# Reading a nanobody interface, swap by swap

The target is a cupredoxin domain-containing protein from an unclassified Haladaptatus.

Target sequence: MVQTTTRRRLLQSSGLLFVAATAGCTGGGSDDGGGDGAPAASFTLGGETSGWQGQSPDEIAETTNPTLQLTAGETYELTWENLDGMEHELIIEDGNGSELEATESNDEKGATESITFEATSEMASYYCEYHPEQMRGSVEVSEE

Starting nanobody, numbered sequentially along the chain: EVQLVESGGGLVQAGGSLRLSCVASGIIIDDDVNAWYRQPPGNERDWVATILKGKTAYADSVKGRFTVSRDNAKNTLYLQMNSLEPEDTATYYCWDHRDKIWGQGTLVTVSS

The predicted pose of the binder on its target:
Amino acid sequence: MVQTTTRRRLLQSSGLLFVAATAGCTGGGSDDGGGDGAPAASFTLGGETSGWQGQSPDEIAETTNPTLQLTAGETYELTWENLDGMEHELIIEDGNGSELEATESNDEKGATESITFEATSEMASYYCEYHPEQMRGSVEVSEE
Amino acid sequence: EVQLVESGGGLVQAGGSLRLSCVASGIIIDDDVNAWYRQPPGNERDWVATILKGKTAYADSVKGRFTVSRDNAKNTLYLQMNSLEPEDTATYYCWDHRDKIWGQGTLVTVSS
């Protein structure tokens, strides 16, 4: 099944939005109902030819090619921003080098790509299609 | 049938310069990702520089000293290396992304 990523940036509508001081939740329901629920985590990376740069959450921030620690069966969102204007494409592979998930590519500084996926125990690495030697990090999947 | 052949390596004193060439045969490199990597003795291969569609990127350790370029008419990738330091000692390889091929490498030794 091919997942289509969306580059659309939604502007928050005007209106009185009162957010409790807890998790900073938005009050909306899920979007058009592709996934079954909110992701367990959302990772953001920067794409640079020197390496993937961790941005969030804090566990991966300021780390080059950070290890992503996932739980099998959970849903995750992974977004990367193009930081250098070179062409990049993020691919998640298994231990044999077979592609499991992929974003779209882009070559425009500031552009983003995202995927939402369910973690599976086969996932082993993520890398850039175009710069696979130095833009490569590990995926560690624990079972639950 | 498809190959990349590096040349231009050798022994040079610190502070010196070398120009590496990588001639491609059996493929056209002008619309592709091409890169230089280097493997210091006893270490893993490190990224040095990349060129794609006229855009270039460099590892921090070589920025300002090395320049990658491509002459599409000669199907040749270049690496100009200036202000060489002993830490630049390595076998230098060129890479073509489309065909997933490496050159054979050319040894650069920088003496102090």

Every structure and binding effect described here is computed, not measured.

## 1. Thr50Ala/Lys53Arg

In the binder's CDR2, Thr50 grazes the target's Thr49, Met86, His131 and Gln134, while Lys53 brushes Glu87. What follows from shrinking one and enlarging the other?

The variant ranks far worse, with no reliable pose. Light contacts may still matter, though either swap could be responsible.

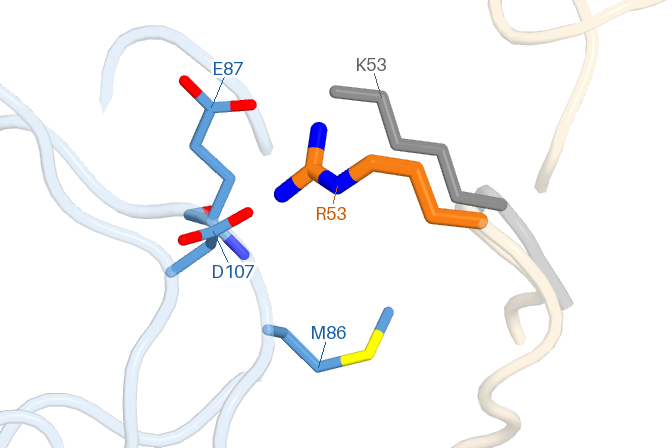
Lys53Arg overlaid on the earlier pose near Met86, Glu87 and Asp107, with the old side chain gray, the new orange and target residues blue. In every panel, a dashed line is a polar contact in that particular model; the discussion ignores those that don't recur across predictions.

## 2. His97Leu/Lys100Gly

In CDR3, His97 rests against the target's Tyr130, and Lys100 skims Glu129. How do leucine and glycine compare?

Computed binding goes up, and this becomes the working design. Leu97 touches both Tyr130 and Pro132, Gly100 has no lasting contact, and the binder's Trp95 now meets Glu133. Leucine plausibly suits those two target rings, although the swaps share the credit.

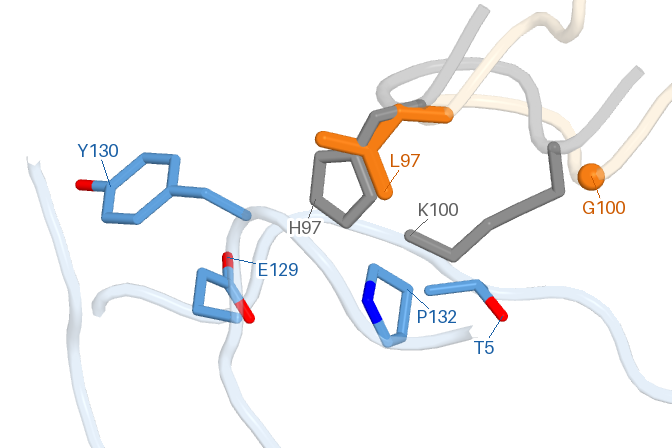
His97Leu/Lys100Gly near target Thr5, Glu129, Tyr130 and Pro132, with the old binder overlaid on the new pose.

## 3. Leu52Ile/Ala57Asp

CDR2's Leu52 lies against the target's Glu87 and Tyr130, and Ala57 against Thr49 and Met86. What do altered branching and a new charge do?

Predicted binding falls sharply. The pose shifts and Ile52 trades Tyr130 for Met86. The binder's Thr50 gains His131, but Trp95 loses Glu133 and Leu97 loses Pro132. Asp57 sits near the target's Asp84, so repulsion may contribute.

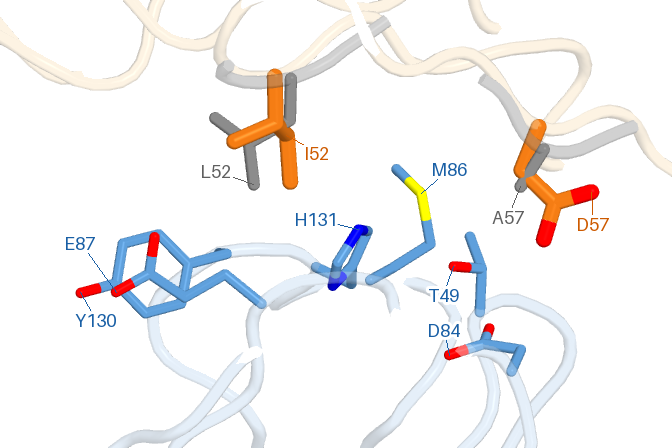
Leu52Ile/Ala57Asp with target Thr49, Asp84, Met86, Glu87, Tyr130 and His131.

## 4. Leu97Asn/Asp99Asn

Leu97 covers the target's Tyr130 and Pro132, whereas Asp99 has no stable partner. What happens with an amide at each?

The design ranks much worse and cannot be placed confidently. Losing leucine's nonpolar surface is the likelier cause.

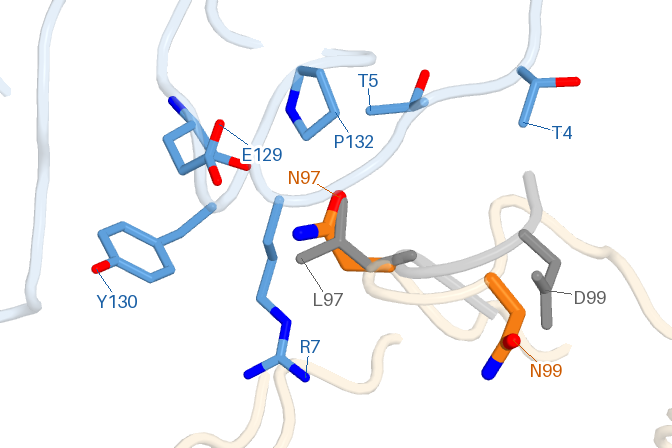
Leu97Asn/Asp99Asn overlaid on the earlier pose, with target Thr4, Thr5, Arg7, Glu129, Tyr130 and Pro132.

## 5. Asp32Gly/Thr56Ile

CDR1's Asp32 makes no persistent target contact, and CDR2's Thr56 only brushes the target's Met86. How much do such peripheral positions matter?

Computed binding drops steeply, leaving no dependable pose. The contacts do not explain this, though altered loop shape might.

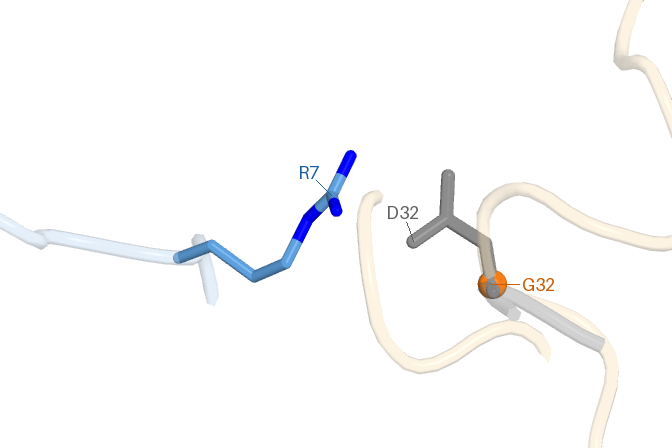
Asp32Gly overlaid on the earlier pose near target Arg7.

## 6. Ile29Leu/Arg98Lys

CDR1's Ile29 has no regular partner, while CDR3's Arg98 grazes the target's Thr5 and Thr6. Do conservative swaps register here?

The variant is predicted to bind more tightly, and both swaps carry forward. Neither new residue steadily touches the target, so the contacts leave the gain unexplained.

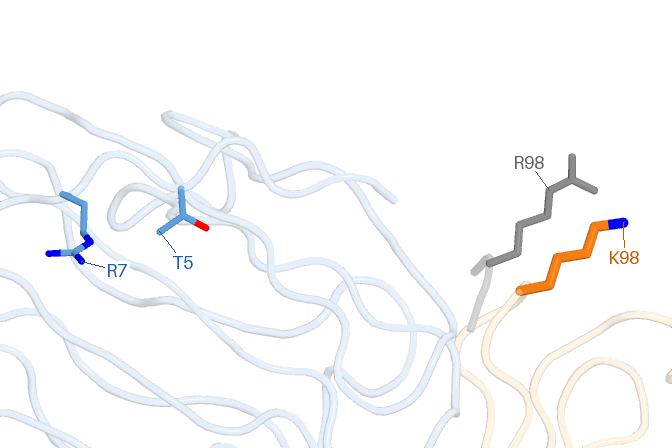
Arg98Lys with target Thr5 and Arg7.

## 7. Thr50Gln/Trp95Asn

Thr50 lightly touches the target's Thr49, Met86, His131 and Gln134, and CDR3's Trp95 leans on Pro132 and Glu133. How do amides fare in their places?

They rank far worse, without a trustworthy pose. Asparagine probably cannot replace tryptophan's broad surface, and glutamine may crowd its neighbours.

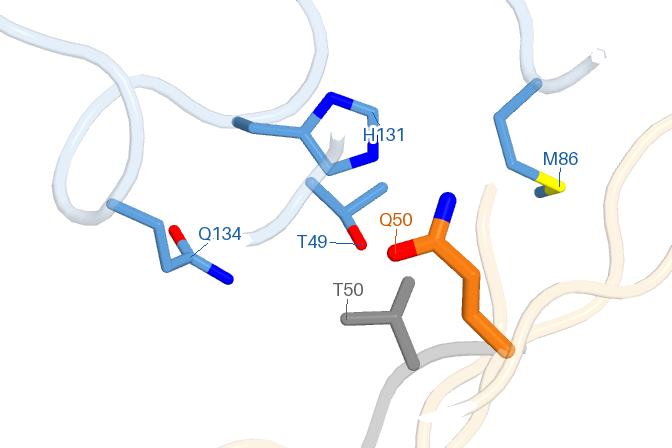
Thr50Gln with target Thr49, Met86, His131 and Gln134.

## 8. Leu52Ile/Leu97His

Both leucines contact the target's Tyr130, and Leu97 also reaches Pro132. What does isoleucine do alongside the original histidine?

Predicted binding is much weaker. Ile52 touches Met86 and Tyr130, while His97 keeps both partners and hydrogen-bonds to Glu129's backbone. More contacts need not mean a better fit: burying histidine may be costly, and Ile52 has now featured in two large losses.

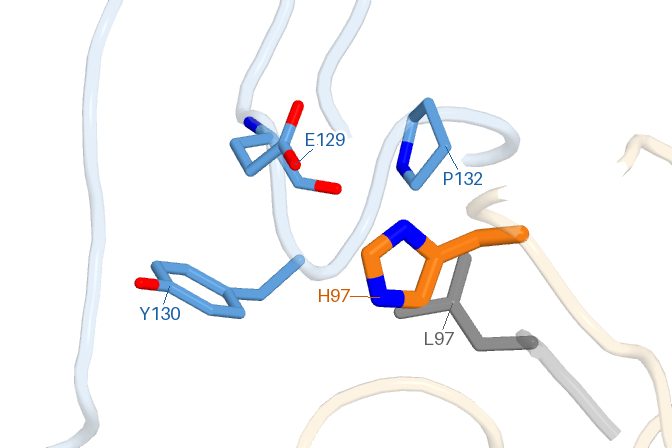
Leu97His with target Glu129, Tyr130 and Pro132.

## 9. Leu52Tyr/Leu97Ile

Again Leu52 sits on the target's Tyr130, and Leu97 on Tyr130 and Pro132. What about an aromatic ring and a leucine isomer?

The pair ranks worse. Tyr52 leaves Tyr130 for Met86, Glu87 and Asp107, hydrogen-bonding to both acids, while Ile97 loses Pro132. The binder's Arg45 gains a salt bridge to Glu133, and Thr50 presses on Thr49 and Met86. However, the Lys53–Glu87 salt bridge disappears, as do the binder-to-target contacts Ala57–Met86 and Trp95–Glu133. The gains apparently do not cover the losses.

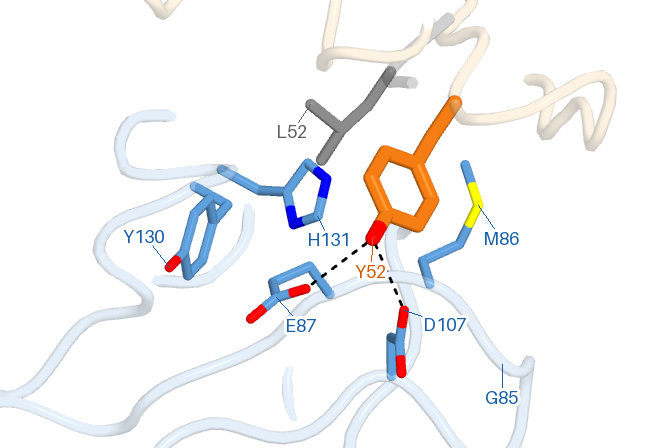
Leu52Tyr with target Gly85, Met86, Glu87, Asp107, Tyr130 and His131.

## 10. Thr50Asp/Thr56Val

Both threonines skim the target's Met86, and Thr50 also skims Thr49, His131 and Gln134. What comes of replacing them with an acid and a nonpolar look-alike?

Computed binding goes down. Asp50 hydrogen-bonds to His131, and Val56 still just brushes Met86. The new bond may not repay the cost of taking a charge out of water.

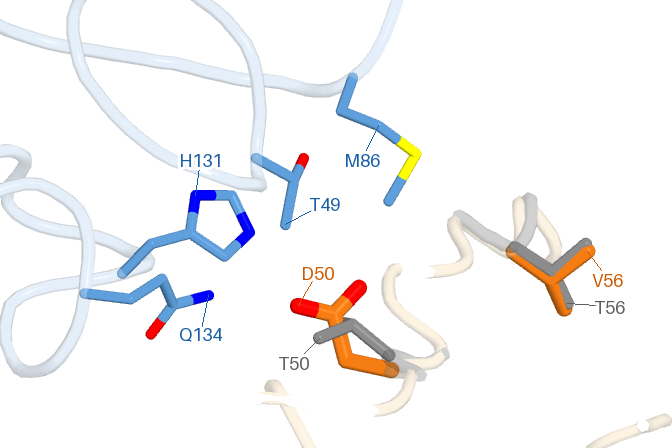
Thr50Asp/Thr56Val with target Thr49, Met86, His131 and Gln134.

## 11. Val33Gly/Asp99Asn

CDR1's Val33 contacts the target's Tyr130, while Asp99 has no settled partner. What is the effect of removing a side chain and a charge?

The result ranks better and becomes the working design. Neither new residue holds a contact, but the binder's Leu52 and Lys53 now nestle against Glu87. Glycine may give CDR2 room, or losing a negative charge may suit this acidic target. Asn99's presence here also points to Asn97 as the problem in round 4.

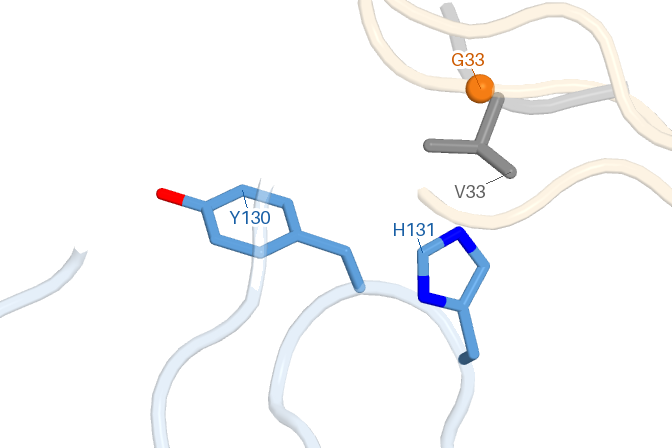
Val33Gly with target Tyr130 and His131.

## 12. Lys55Pro/Leu97Val

CDR2's Lys55 hydrogen-bonds to the backbone of the target's Gly85 and Asp107, lies along Met86 and forms a salt bridge with Asp107. Leu97 spans Tyr130 and Pro132. How do more compact residues perform?

Predicted binding plunges, and no convincing pose emerges. Proline lacks lysine's charge and hydrogen-bond donors, and valine may be too short.

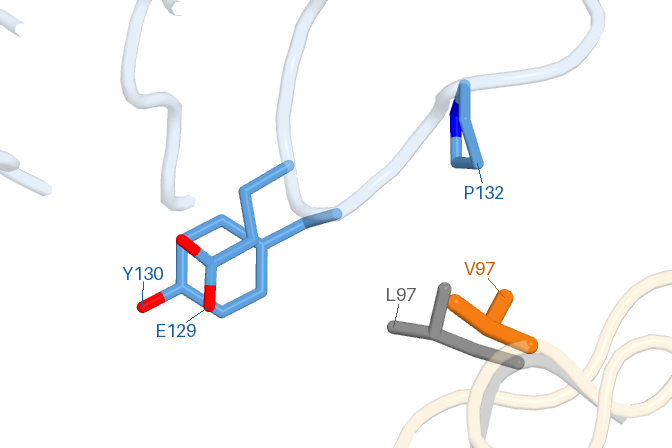
Leu97Val overlaid on the earlier pose, with target Glu129, Tyr130 and Pro132.

## 13. Thr50Ser/Lys53Arg

Thr50 retains its light contacts, and Lys53 forms a salt bridge with the target's Glu87. What happens when hydroxyl and charge are both preserved?

The variant ranks far worse, its placement uncertain. As in round 1, Thr50 loses its methyl group while arginine arrives, so the causes remain entangled. Shape probably matters alongside chemical class.

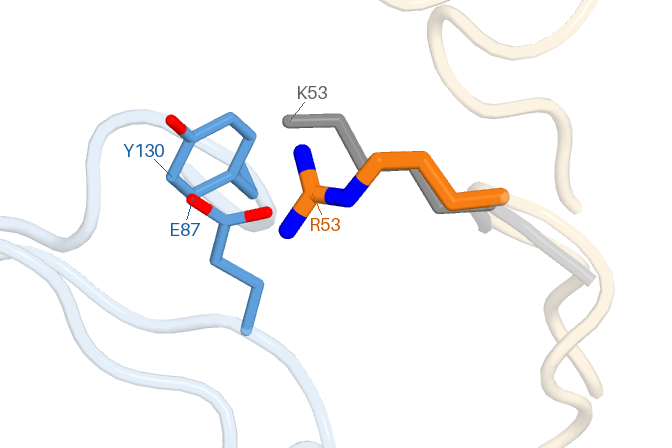
Lys53Arg overlaid on the earlier pose, with target Glu87 and Tyr130.

## 14. Leu52Trp/Leu97Gln

Leu52 touches the target's Glu87 and Tyr130, and Leu97 touches Tyr130 and Pro132. Where do a large ring and a long amide lead?

Computed binding goes far down, with no well-defined pose. Tryptophan may be too bulky and glutamine too polar for the space around Tyr130.

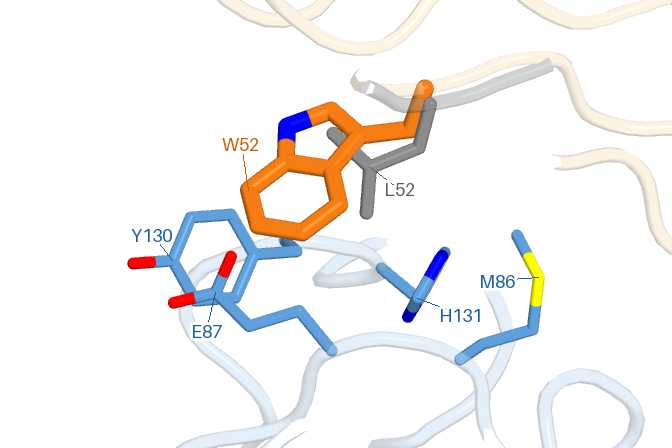
Leu52Trp overlaid on the earlier pose, with target Met86, Glu87, Tyr130 and His131.

## 15. Leu52Asn/Lys55Arg

Leu52 rests on the target's Glu87 and Tyr130, while Lys55 engages Gly85, Met86 and Asp107. How do a small amide and a broader cation compare?

This design is predicted to bind far more weakly and finds no reliable pose. Asparagine gives up nonpolar surface, and arginine may not reproduce lysine's hydrogen-bond geometry.

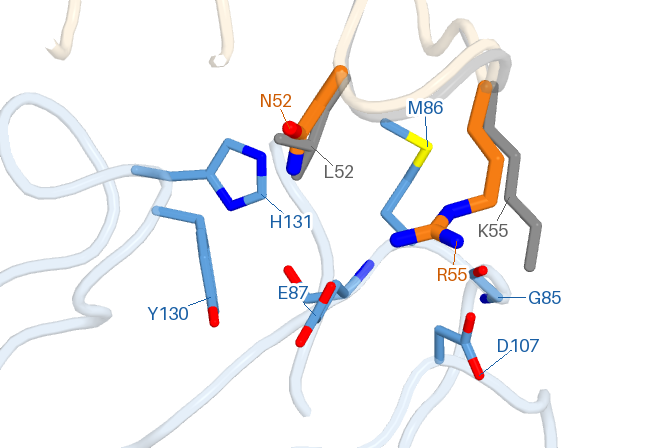
Leu52Asn/Lys55Arg overlaid on the earlier pose, with target Gly85, Met86, Glu87, Asp107, Tyr130 and His131.

## 16. Thr50Asn/Leu97Tyr

Thr50 grazes the target's Thr49, Met86, His131 and Gln134, and Leu97 lies on Tyr130 and Pro132. What do larger, hydrogen-bonding side chains bring?

The variant ranks much worse and adopts a different pose. Asn50 hydrogen-bonds to Tyr130's backbone. Tyr97 keeps Tyr130, loses Pro132 and makes a backbone hydrogen bond with the target's Arg8. The earlier arrangement probably cannot accommodate this pair.

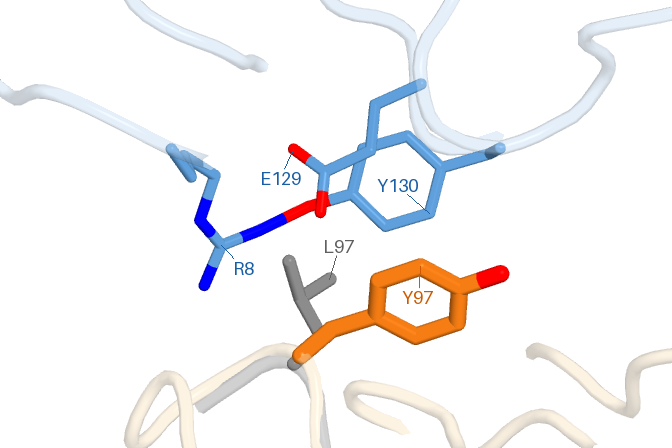
Leu97Tyr near target Arg8, Glu129 and Tyr130, with the old binder overlaid on the new pose.

## What this target wants

The best design is that of round 11, carrying Ile29Leu/Val33Gly/His97Leu/Arg98Lys/Asp99Asn/Lys100Gly. It ranks far better than the start, and its interface is confidently predicted.

Final sequence: EVQLVESGGGLVQAGGSLRLSCVASGIILDDDGNAWYRQPPGNERDWVATILKGKTAYADSVKGRFTVSRDNAKNTLYLQMNSLEPEDTATYYCWDLKNGIWGQGTLVTVSS

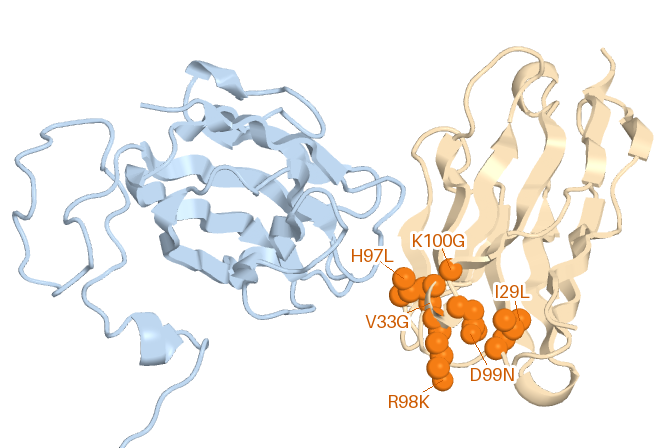
The final complex, with the target pale blue, the binder pale orange and side chains that differ from the start as orange spheres.

The predictions favor a nanobody that covers the target's loops with nonpolar side chains and meets its acids with lysines. Leucines at binder positions 52 and 97 flank the target's Tyr130, while Trp95 covers Pro132 and Glu133. Lys53 pairs with Glu87, Lys55 holds Asp107 and Gly85, and the small Ala57 fits against Thr49 and Met86.

Framework aromatics, never varied, complete the interface. The binder's Tyr37 and Trp102 meet the target's Glu133, Tyr37 hydrogen-bonds to Gln134, and Trp47 lies on Thr49, Ser50 and Gln134.

The models also favor keeping the binder's Thr50, despite its light touch. They discourage polar, bulky or differently branched replacements for Leu52 and Leu97, arginine for Lys53 or Lys55, and an acid near the target's Asp84. Since swaps always came in pairs, each preference is an inference, but new hydrogen bonds repeatedly failed to make up for disturbing the existing fit.